# A nanobody against a bacterial DUF721 domain-containing protein

The target, a DUF721 domain-containing protein: MKSKRKKTKGFDSLSDILPNVINTFRHSPDEKLLQVFEIWNQAVGESVSQNAQPSAFKGRLLLVEVNSSVWMHQLQFLKEDIIRKINETMEEEVVEDIKFKIGTP

The starting nanobody, numbered sequentially along its chain: QVQLVESGGGSVQPGGSLRLSCVVSGYISSVIKTGWFRQVPGKGLEWVSGIRPSDGATYYADSVKGRFTISQDNAKNTVYLQMNSLKPEDTAMYYCAAAALLPYTGGLVIYWGKGTQVTVSS

Predicted starting complex, target first:
Amino acid sequence: MKSKRKKTKGFDSLSDILPNVINTFRHSPDEKLLQVFEIWNQAVGESVSQNAQPSAFKGRLLLVEVNSSVWMHQLQFLKEDIIRKINETMEEEVVEDIKFKIGTP
Amino acid sequence: QVQLVESGGGSVQPGGSLRLSCVVSGYISSVIKTGWFRQVPGKGLEWVSGIRPSDGATYYADSVKGRFTISQDNAKNTVYLQMNSLKPEDTAMYYCAAAALLPYTGGLVIYWGKGTQVTVSS
């Protein structure tokens, strides 16, 4: 007789809890941030992506960490065009504005 | 390729005005934004202003809002920076810049002019 090993109550309970929690946050900023991160290199190009990375959403404000003030000023010049490129690629208005800050990307 | 030639720099007293010009040539259909940067001696490059050719939208750094005006004449492929109420801290090499889309990748690249000097001193 083959007995199926019953999964532990803890594991089954954890699986039930985790899916419900994940579904509660299905449209969270973290999902949109992951999607933006996946297209970032294509949207801004290799040179920019080596020196600037998206780090968070605060509502529809995208936070981008930049490794120098020189790059921050170049990205300020491009800000509105980066927003357009991201939203076109996402086919959704996910970003309304970008705030650049100096940090480790 | 995109080429940029600046002119109109010079020396002026505080409170004075200058008008910079930038003629854009080459593959200008790829240009999505044109603007100005400046480099103060001993400091890094600072963004000053930008203009979108397609709709004329204008953008300014906080340090120049209300004093500088960017404009364009698309028939001449020329961008202007009217600088009023000039201060000694506006002394810098001013560079015209153009952001362009690469035809194969769609990535953004910035082309630079050689710069024009602006000096504001008593």

All structures and binding effects described here are computed, not measured.

## Gly35 to Leu

The nanobody's Gly35, in CDR1, only grazes the target's Phe77. With leucine here, computed binding goes down sharply. The model finds no reliable pose, perhaps because there is no room for a side chain so near the ring.

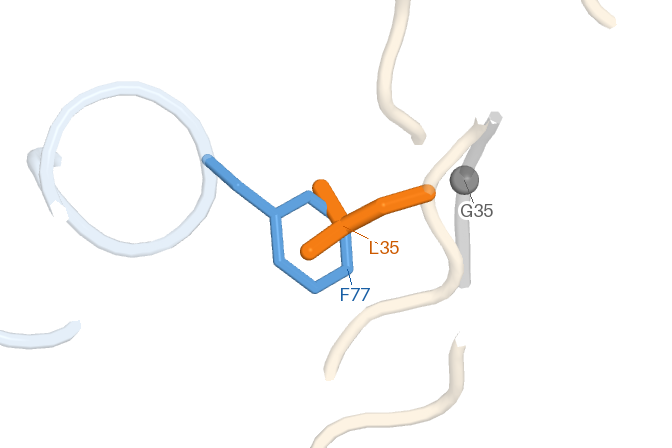
Gly35 to Leu, overlaid on the parent pose near Phe77, with the old residue in gray, the new in orange and the target in blue. In every panel, a dashed line is a polar contact in that particular model; the text goes by what most predictions agree on, which may be fewer bonds.

## Ile32 to Lys

Also in CDR1, Ile32 rests against the target's Asp81. The lysine variant comes out behind in the prediction. Instead of pairing with Asp81, Lys32 lies near the target's Arg84, and the binder's Arg52 stops packing on that arginine. Repulsion between positive charges is a plausible cause.

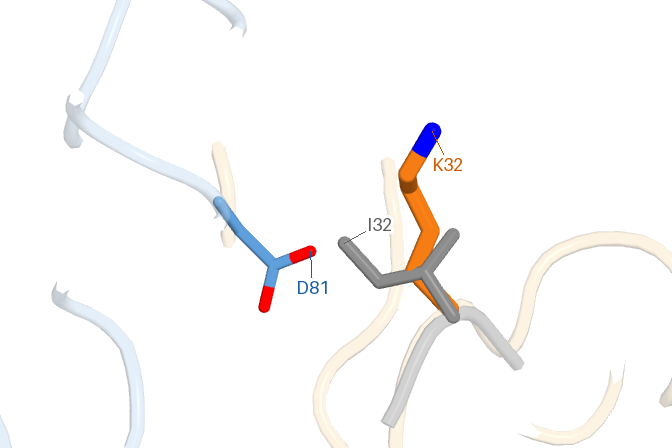
Ile32 to Lys, with the target's Asp81.

## Arg52 to Lys

Arg52, in CDR2, packs against the target's Arg84 despite their like charges. Lysine is predicted to be severely damaging, leaving the placement of the nanobody uncertain. Since the charge is unchanged, the loss may reflect arginine's flat guanidinium group, which can stack on another as lysine's amine cannot.

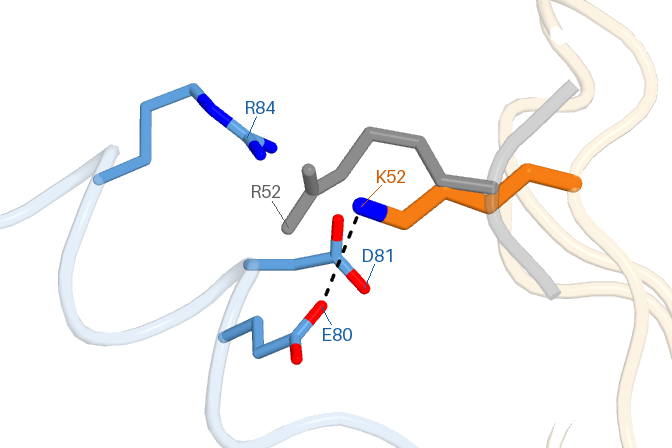
Arg52 to Lys, with the target's Glu80, Asp81 and Arg84.

## Gly35 to Ser

Serine puts a small polar side chain where Gly35 brushes the target's Phe77. The modelled interaction gets much weaker, with no dependable pose. Even this modest addition may crowd the site, or the backbone may need glycine's conformational freedom.

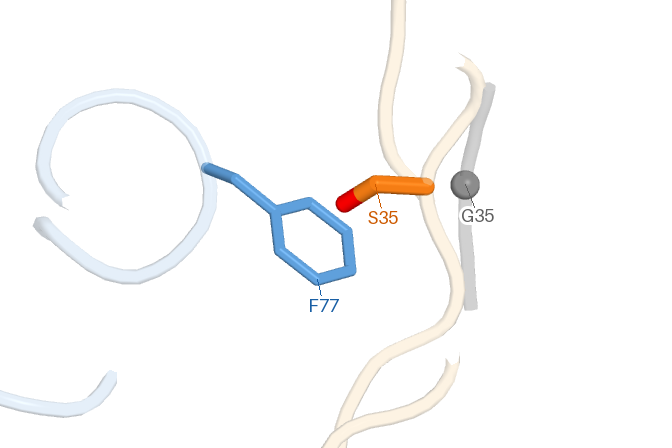
Gly35 to Ser, overlaid on the parent pose beside the target's Phe77.

## Tyr59 to Glu

The CDR2 residue Tyr59 lies against the target's Glu80. Glutamate comes out far behind in the prediction, and no convincing complex forms. It removes an aromatic surface and would set one carboxylate beside another, either of which could be costly.

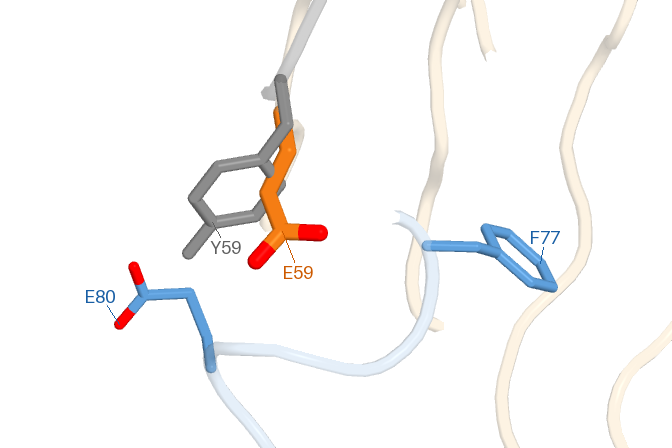
Tyr59 to Glu, with the target's Phe77 and Glu80.

## Gly35 to Asp

This replacement brings an acid to Gly35, at the margin of the target's Phe77. Computed binding falls steeply, and again the pose is unresolved. Hydrophobic, polar and charged side chains all fare badly here, which points to a need for glycine itself.

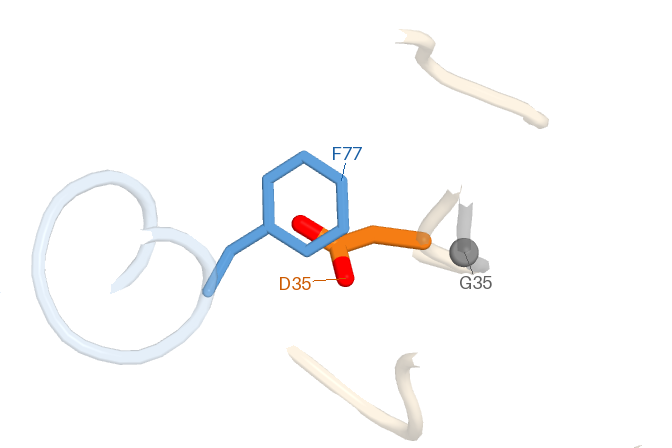
Gly35 to Asp, overlaid on the parent pose next to the target's Phe77.

## Ile32 to His

Histidine takes the place of Ile32 and its packing against the target's Asp81. It is predicted to be very damaging. Yet His32 both packs on Asp81 and hydrogen-bonds to it. As with lysine, the binder's Arg52 loses its contact with the target's Arg84, so a bulkier polar residue may disturb its neighbours more than a new bond can repay.

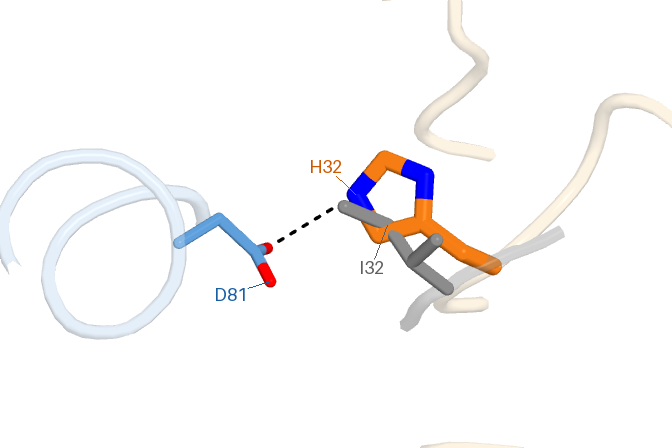
Ile32 to His, with the target's Asp81.

## Tyr59 to Arg

Here the binder's Tyr59, which leans on the target's Glu80, becomes arginine. The modelled interaction gets weaker. Arg59 keeps the packing, forms a salt bridge with Glu80 and hydrogen-bonds to the backbone of the target's Gln76, while the binder's Leu108 gains contact with Asp81 and Ile82. These gains do not explain the result. Both charged replacements lose ground, suggesting that the tyrosine ring matters.

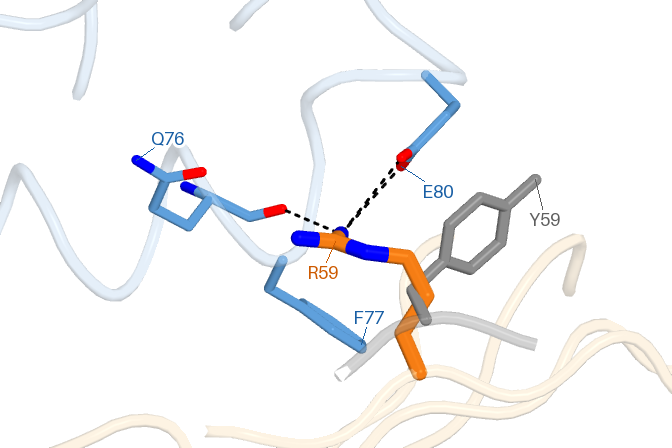
Tyr59 to Arg, with the target's Gln76, Phe77 and Glu80.

## Ile32 to Val

Valine shortens Ile32, which sits on the target's Asp81, by a methyl group. This variant comes out ahead in the prediction and becomes the parent sequence. Val32 hardly reaches Asp81, so added contact is not the reason. Taken with lysine and histidine, it suggests that the position suits a compact, nonpolar residue.

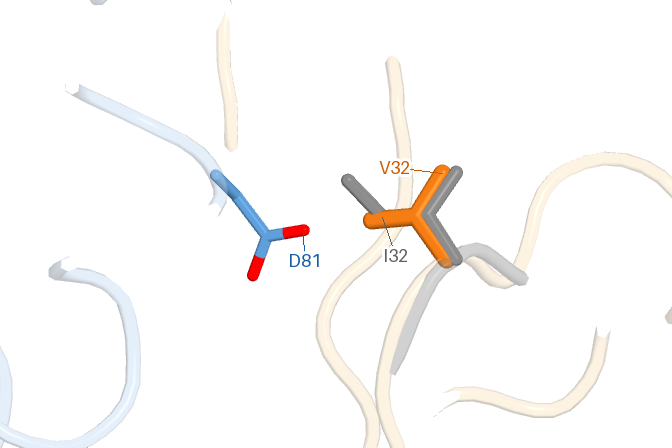
Ile32 to Val, with the target's Asp81.

## Lys33 to Tyr

Lys33, in CDR1, forms salt bridges with the target's Glu80 and Asp81, hydrogen-bonds to the backbone of Phe77, and packs against Phe77 and Asp81. With tyrosine, computed binding drops a long way and no trustworthy pose remains. A neutral ring presumably cannot stand in for a positive charge between these acids.

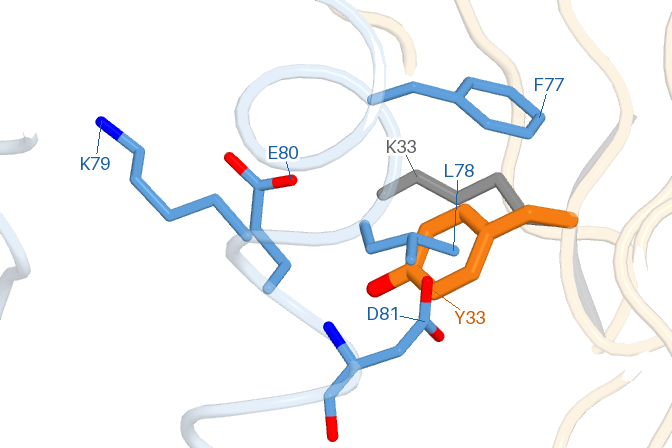
Lys33 to Tyr, overlaid on the parent pose among the target's Phe77, Glu80 and Asp81.

## Lys33 to Val

A short, branched side chain now replaces Lys33, the partner of the target's Phe77, Glu80 and Asp81. The modelled interaction gets far weaker, and the nanobody cannot be placed with confidence. With small and large neutral residues both faring poorly, the missing charge is the likely common cause.

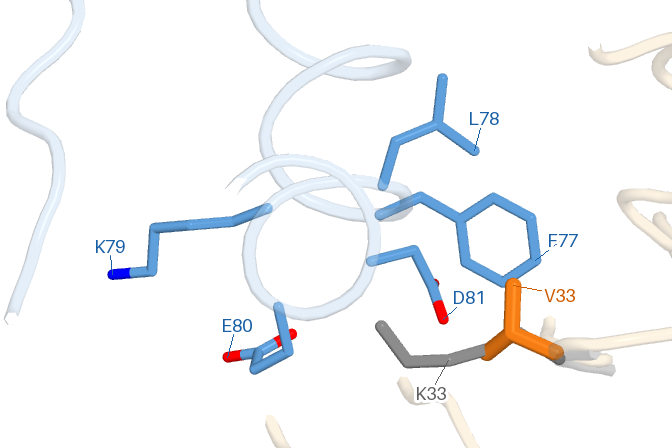
Lys33 to Val, overlaid on the parent pose near the target's Phe77, Glu80 and Asp81.

## Ile110 to Val

In CDR3, Ile110 packs against the target's Gln74, Phe77 and Leu78. Trimming it to valine is predicted to be highly damaging. Val110 keeps Phe77 and Leu78 but no longer reaches Gln74. The replacement that helps at position 32 probably leaves a gap here, where the side chain fits along the target helix.

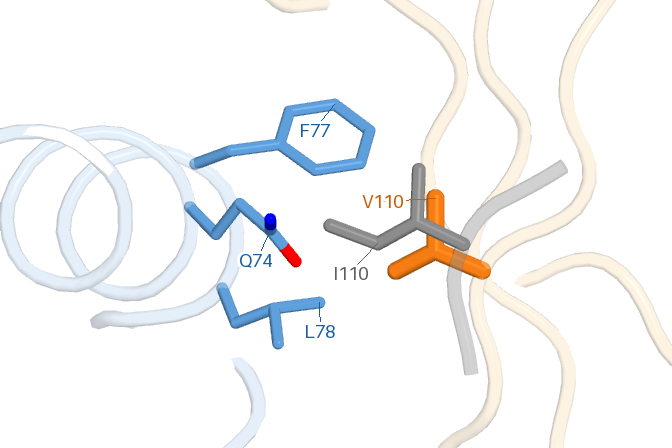
Ile110 to Val, with the target's Gln74, Phe77 and Leu78.

## Leu108 to Phe

Leu108, also in CDR3, touches the target's Leu78 and shares a backbone hydrogen bond with Val44. With phenylalanine, computed binding goes up, and the replacement joins Val32 in the parent sequence.

Phe108 keeps the backbone bond and spreads across the target's Val44, Leu78, Asp81 and Ile82. The binder's Gly106 loses its backbone hydrogen bond to Lys85, and Ile110 its packing on Leu78. Filling this largely hydrophobic patch between helices seems to outweigh those losses.

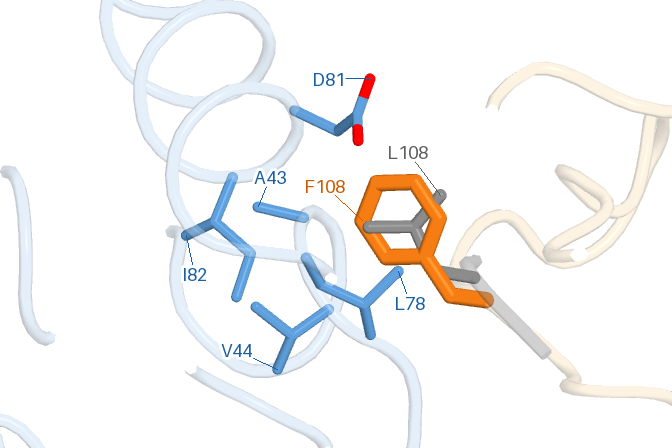
Leu108 to Phe, with the target's Val44, Leu78, Asp81 and Ile82.

## Ala99 to Val

The methyl group of Ala99, in CDR3, meets the target's Phe77. Valine comes out well behind in the prediction. Val99 touches Leu78 as well as Phe77, and the binder's Phe108 and Ile110 gain Lys85 and Leu78, respectively. However, Ile110 comes off Phe77, and the binder's Lys33 and Trp47 lose their packing on Asp81 and Gln76. The extra bulk may wedge apart a close fit.

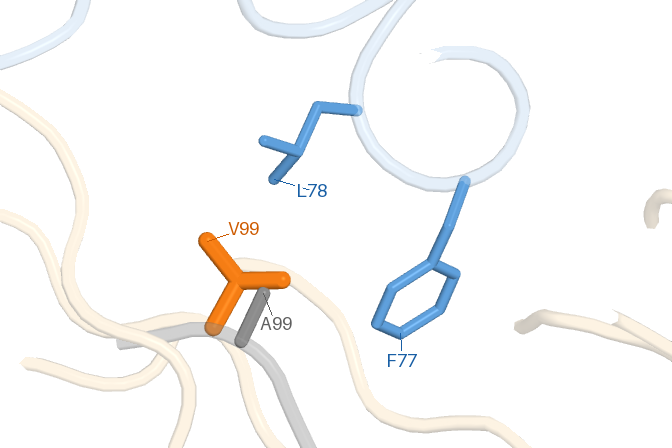
Ala99 to Val, with the target's Phe77 and Leu78.

## Ala99 to Gly

Glycine removes the methyl group that Ala99 presents to the target's Phe77. The modelled interaction gets stronger, so Gly99 is carried into the parent sequence. It only skims Phe77 and Leu78, but elsewhere the binder's Val32 now packs on Asp81, Leu45 on Val70, and Phe108 on Lys85. Less bulk here apparently lets the surfaces settle together, consistent with the cost of valine.

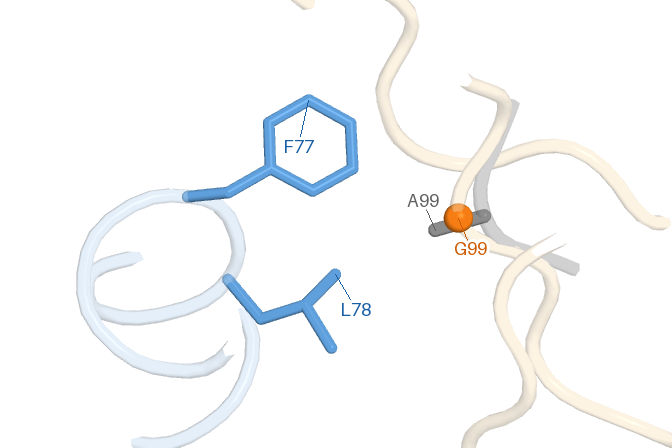
Ala99 to Gly, with the target's Phe77 and Leu78.

## Phe108 to His

The binder's Phe108 now contacts the target's Val44, Leu78, Asp81, Ile82 and Lys85, and retains its backbone bond to Val44. Histidine sends computed binding sharply down, with no credible pose. Its smaller, polar ring is probably a poor match for the aliphatic side chains of this patch.

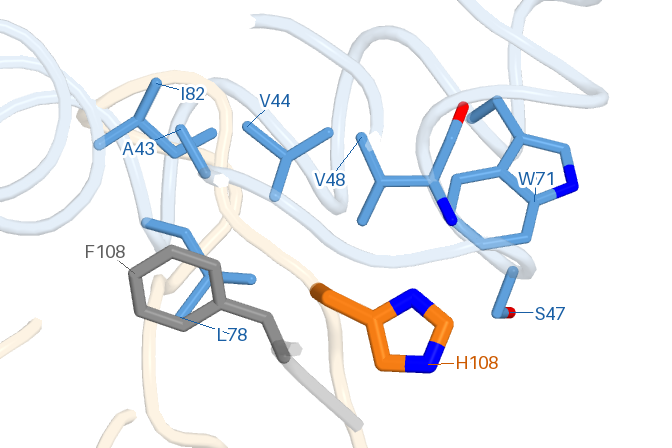
Phe108 to His, overlaid on the parent pose among the target's Val44, Val48, Leu78 and Ile82.

## Gly106 to Leu

Gly106, in CDR3, makes only glancing contact with the target's Gln42 and Lys85. Leucine is predicted to do heavy damage. The pose shifts, with Leu106 meeting the target's Leu18, while the binder's Leu45 and Trp47 lose their packing on Val70 and Gln76. The loop may need glycine's small size or flexibility to keep its original seat.

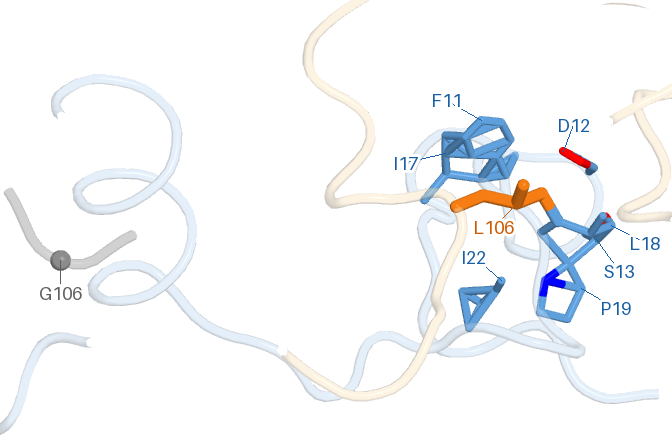
Gly106 to Leu, with the earlier binder overlaid on the variant's pose near the target's Ile17, Leu18 and Pro19.

## Lys33 to Arg

Arginine preserves the charge of Lys33, which pairs with the target's Glu80 and Asp81 and bonds to the Phe77 backbone. The variant comes out behind in the prediction, though less so than the neutral replacements did. Arg33 keeps the salt bridges and packing but loses the backbone hydrogen bond, and the binder's Leu45 leaves Val70. Charge seems to supply much of what is needed, with lysine's geometry fitting better.

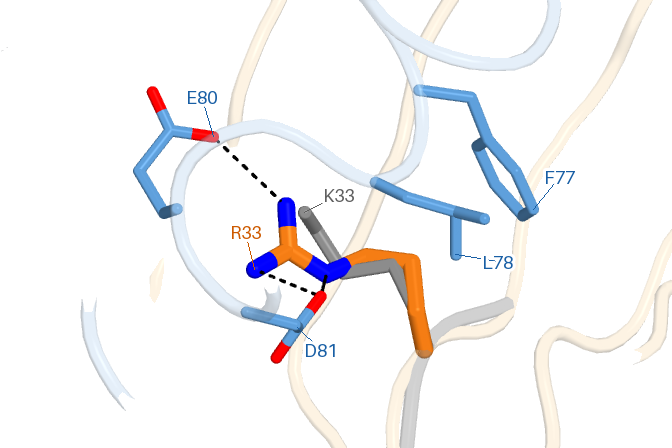
Lys33 to Arg, with the target's Phe77, Glu80 and Asp81.

## Phe108 to Leu

This replacement restores the starting leucine where Phe108 spans the target's Val44, Leu78, Asp81, Ile82 and Lys85. The modelled interaction gets much weaker. Leu108 retains the backbone bond to Val44 but packs only on Leu78, and the binder's Leu45 loses Val70. The ring's broad coverage thus appears to matter with Gly99 present too.

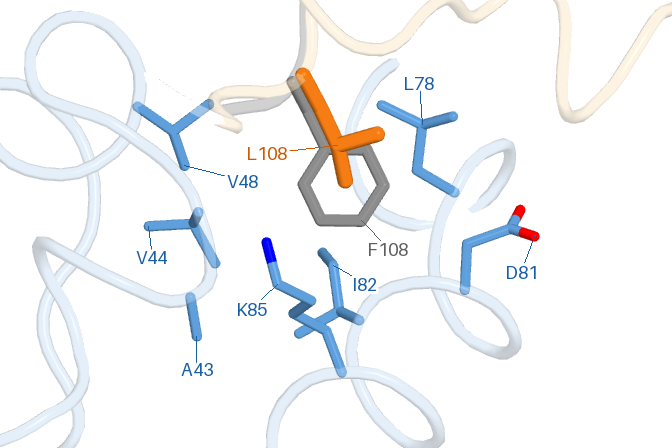
Phe108 to Leu, with the target's Val44, Leu78, Asp81, Ile82 and Lys85.

## The resulting design

The best design combines Ile32 to Val, Leu108 to Phe and Ala99 to Gly. It comes out far ahead of the starting nanobody in the prediction, with a confidently modelled interface.

Its sequence: QVQLVESGGGSVQPGGSLRLSCVVSGYISSVVKTGWFRQVPGKGLEWVSGIRPSDGATYYADSVKGRFTISQDNAKNTVYLQMNSLKPEDTAMYYCAAGALLPYTGGFVIYWGKGTQVTVSS

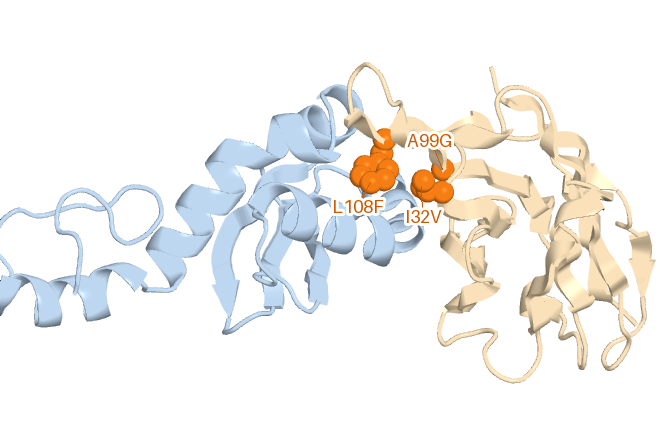
The final complex, with the target in pale blue, the binder in pale orange and the changed residues as orange spheres.

## What this target wants from a binder

The predictions favor a snug fit around the target's Phe77. The binder's Phe37, Trp47, Ala97 and Ile110 pack against it, while framework residues Phe37, Leu45, Glu46, Trp47 and Trp112 cover the adjoining Val70, His73, Gln74 and Gln76. Of these, only Ile110 is varied, and it needs its full length. Nearby, positions 35 and 99 do best as glycine.

The target's patch around Val44, Leu78 and Ile82 favors a large, nonpolar ring, with phenylalanine at binder position 108 well ahead of leucine or histidine. The acidic Glu80 and Asp81 call for a positive charge at position 33, preferably lysine. Around them, the predictions favor compact Val32, aromatic Tyr59, and Arg52 against the target's Arg84.

The changes to avoid are added bulk at binder positions 35, 99 and 106, loss of the charge at 33, and larger polar residues at 32. New hydrogen bonds and salt bridges are no guarantee of better predicted binding, as His32 and Arg59 show. The computed gains come from removing bulk where space seems tight and adding it where a hydrophobic surface is left uncovered.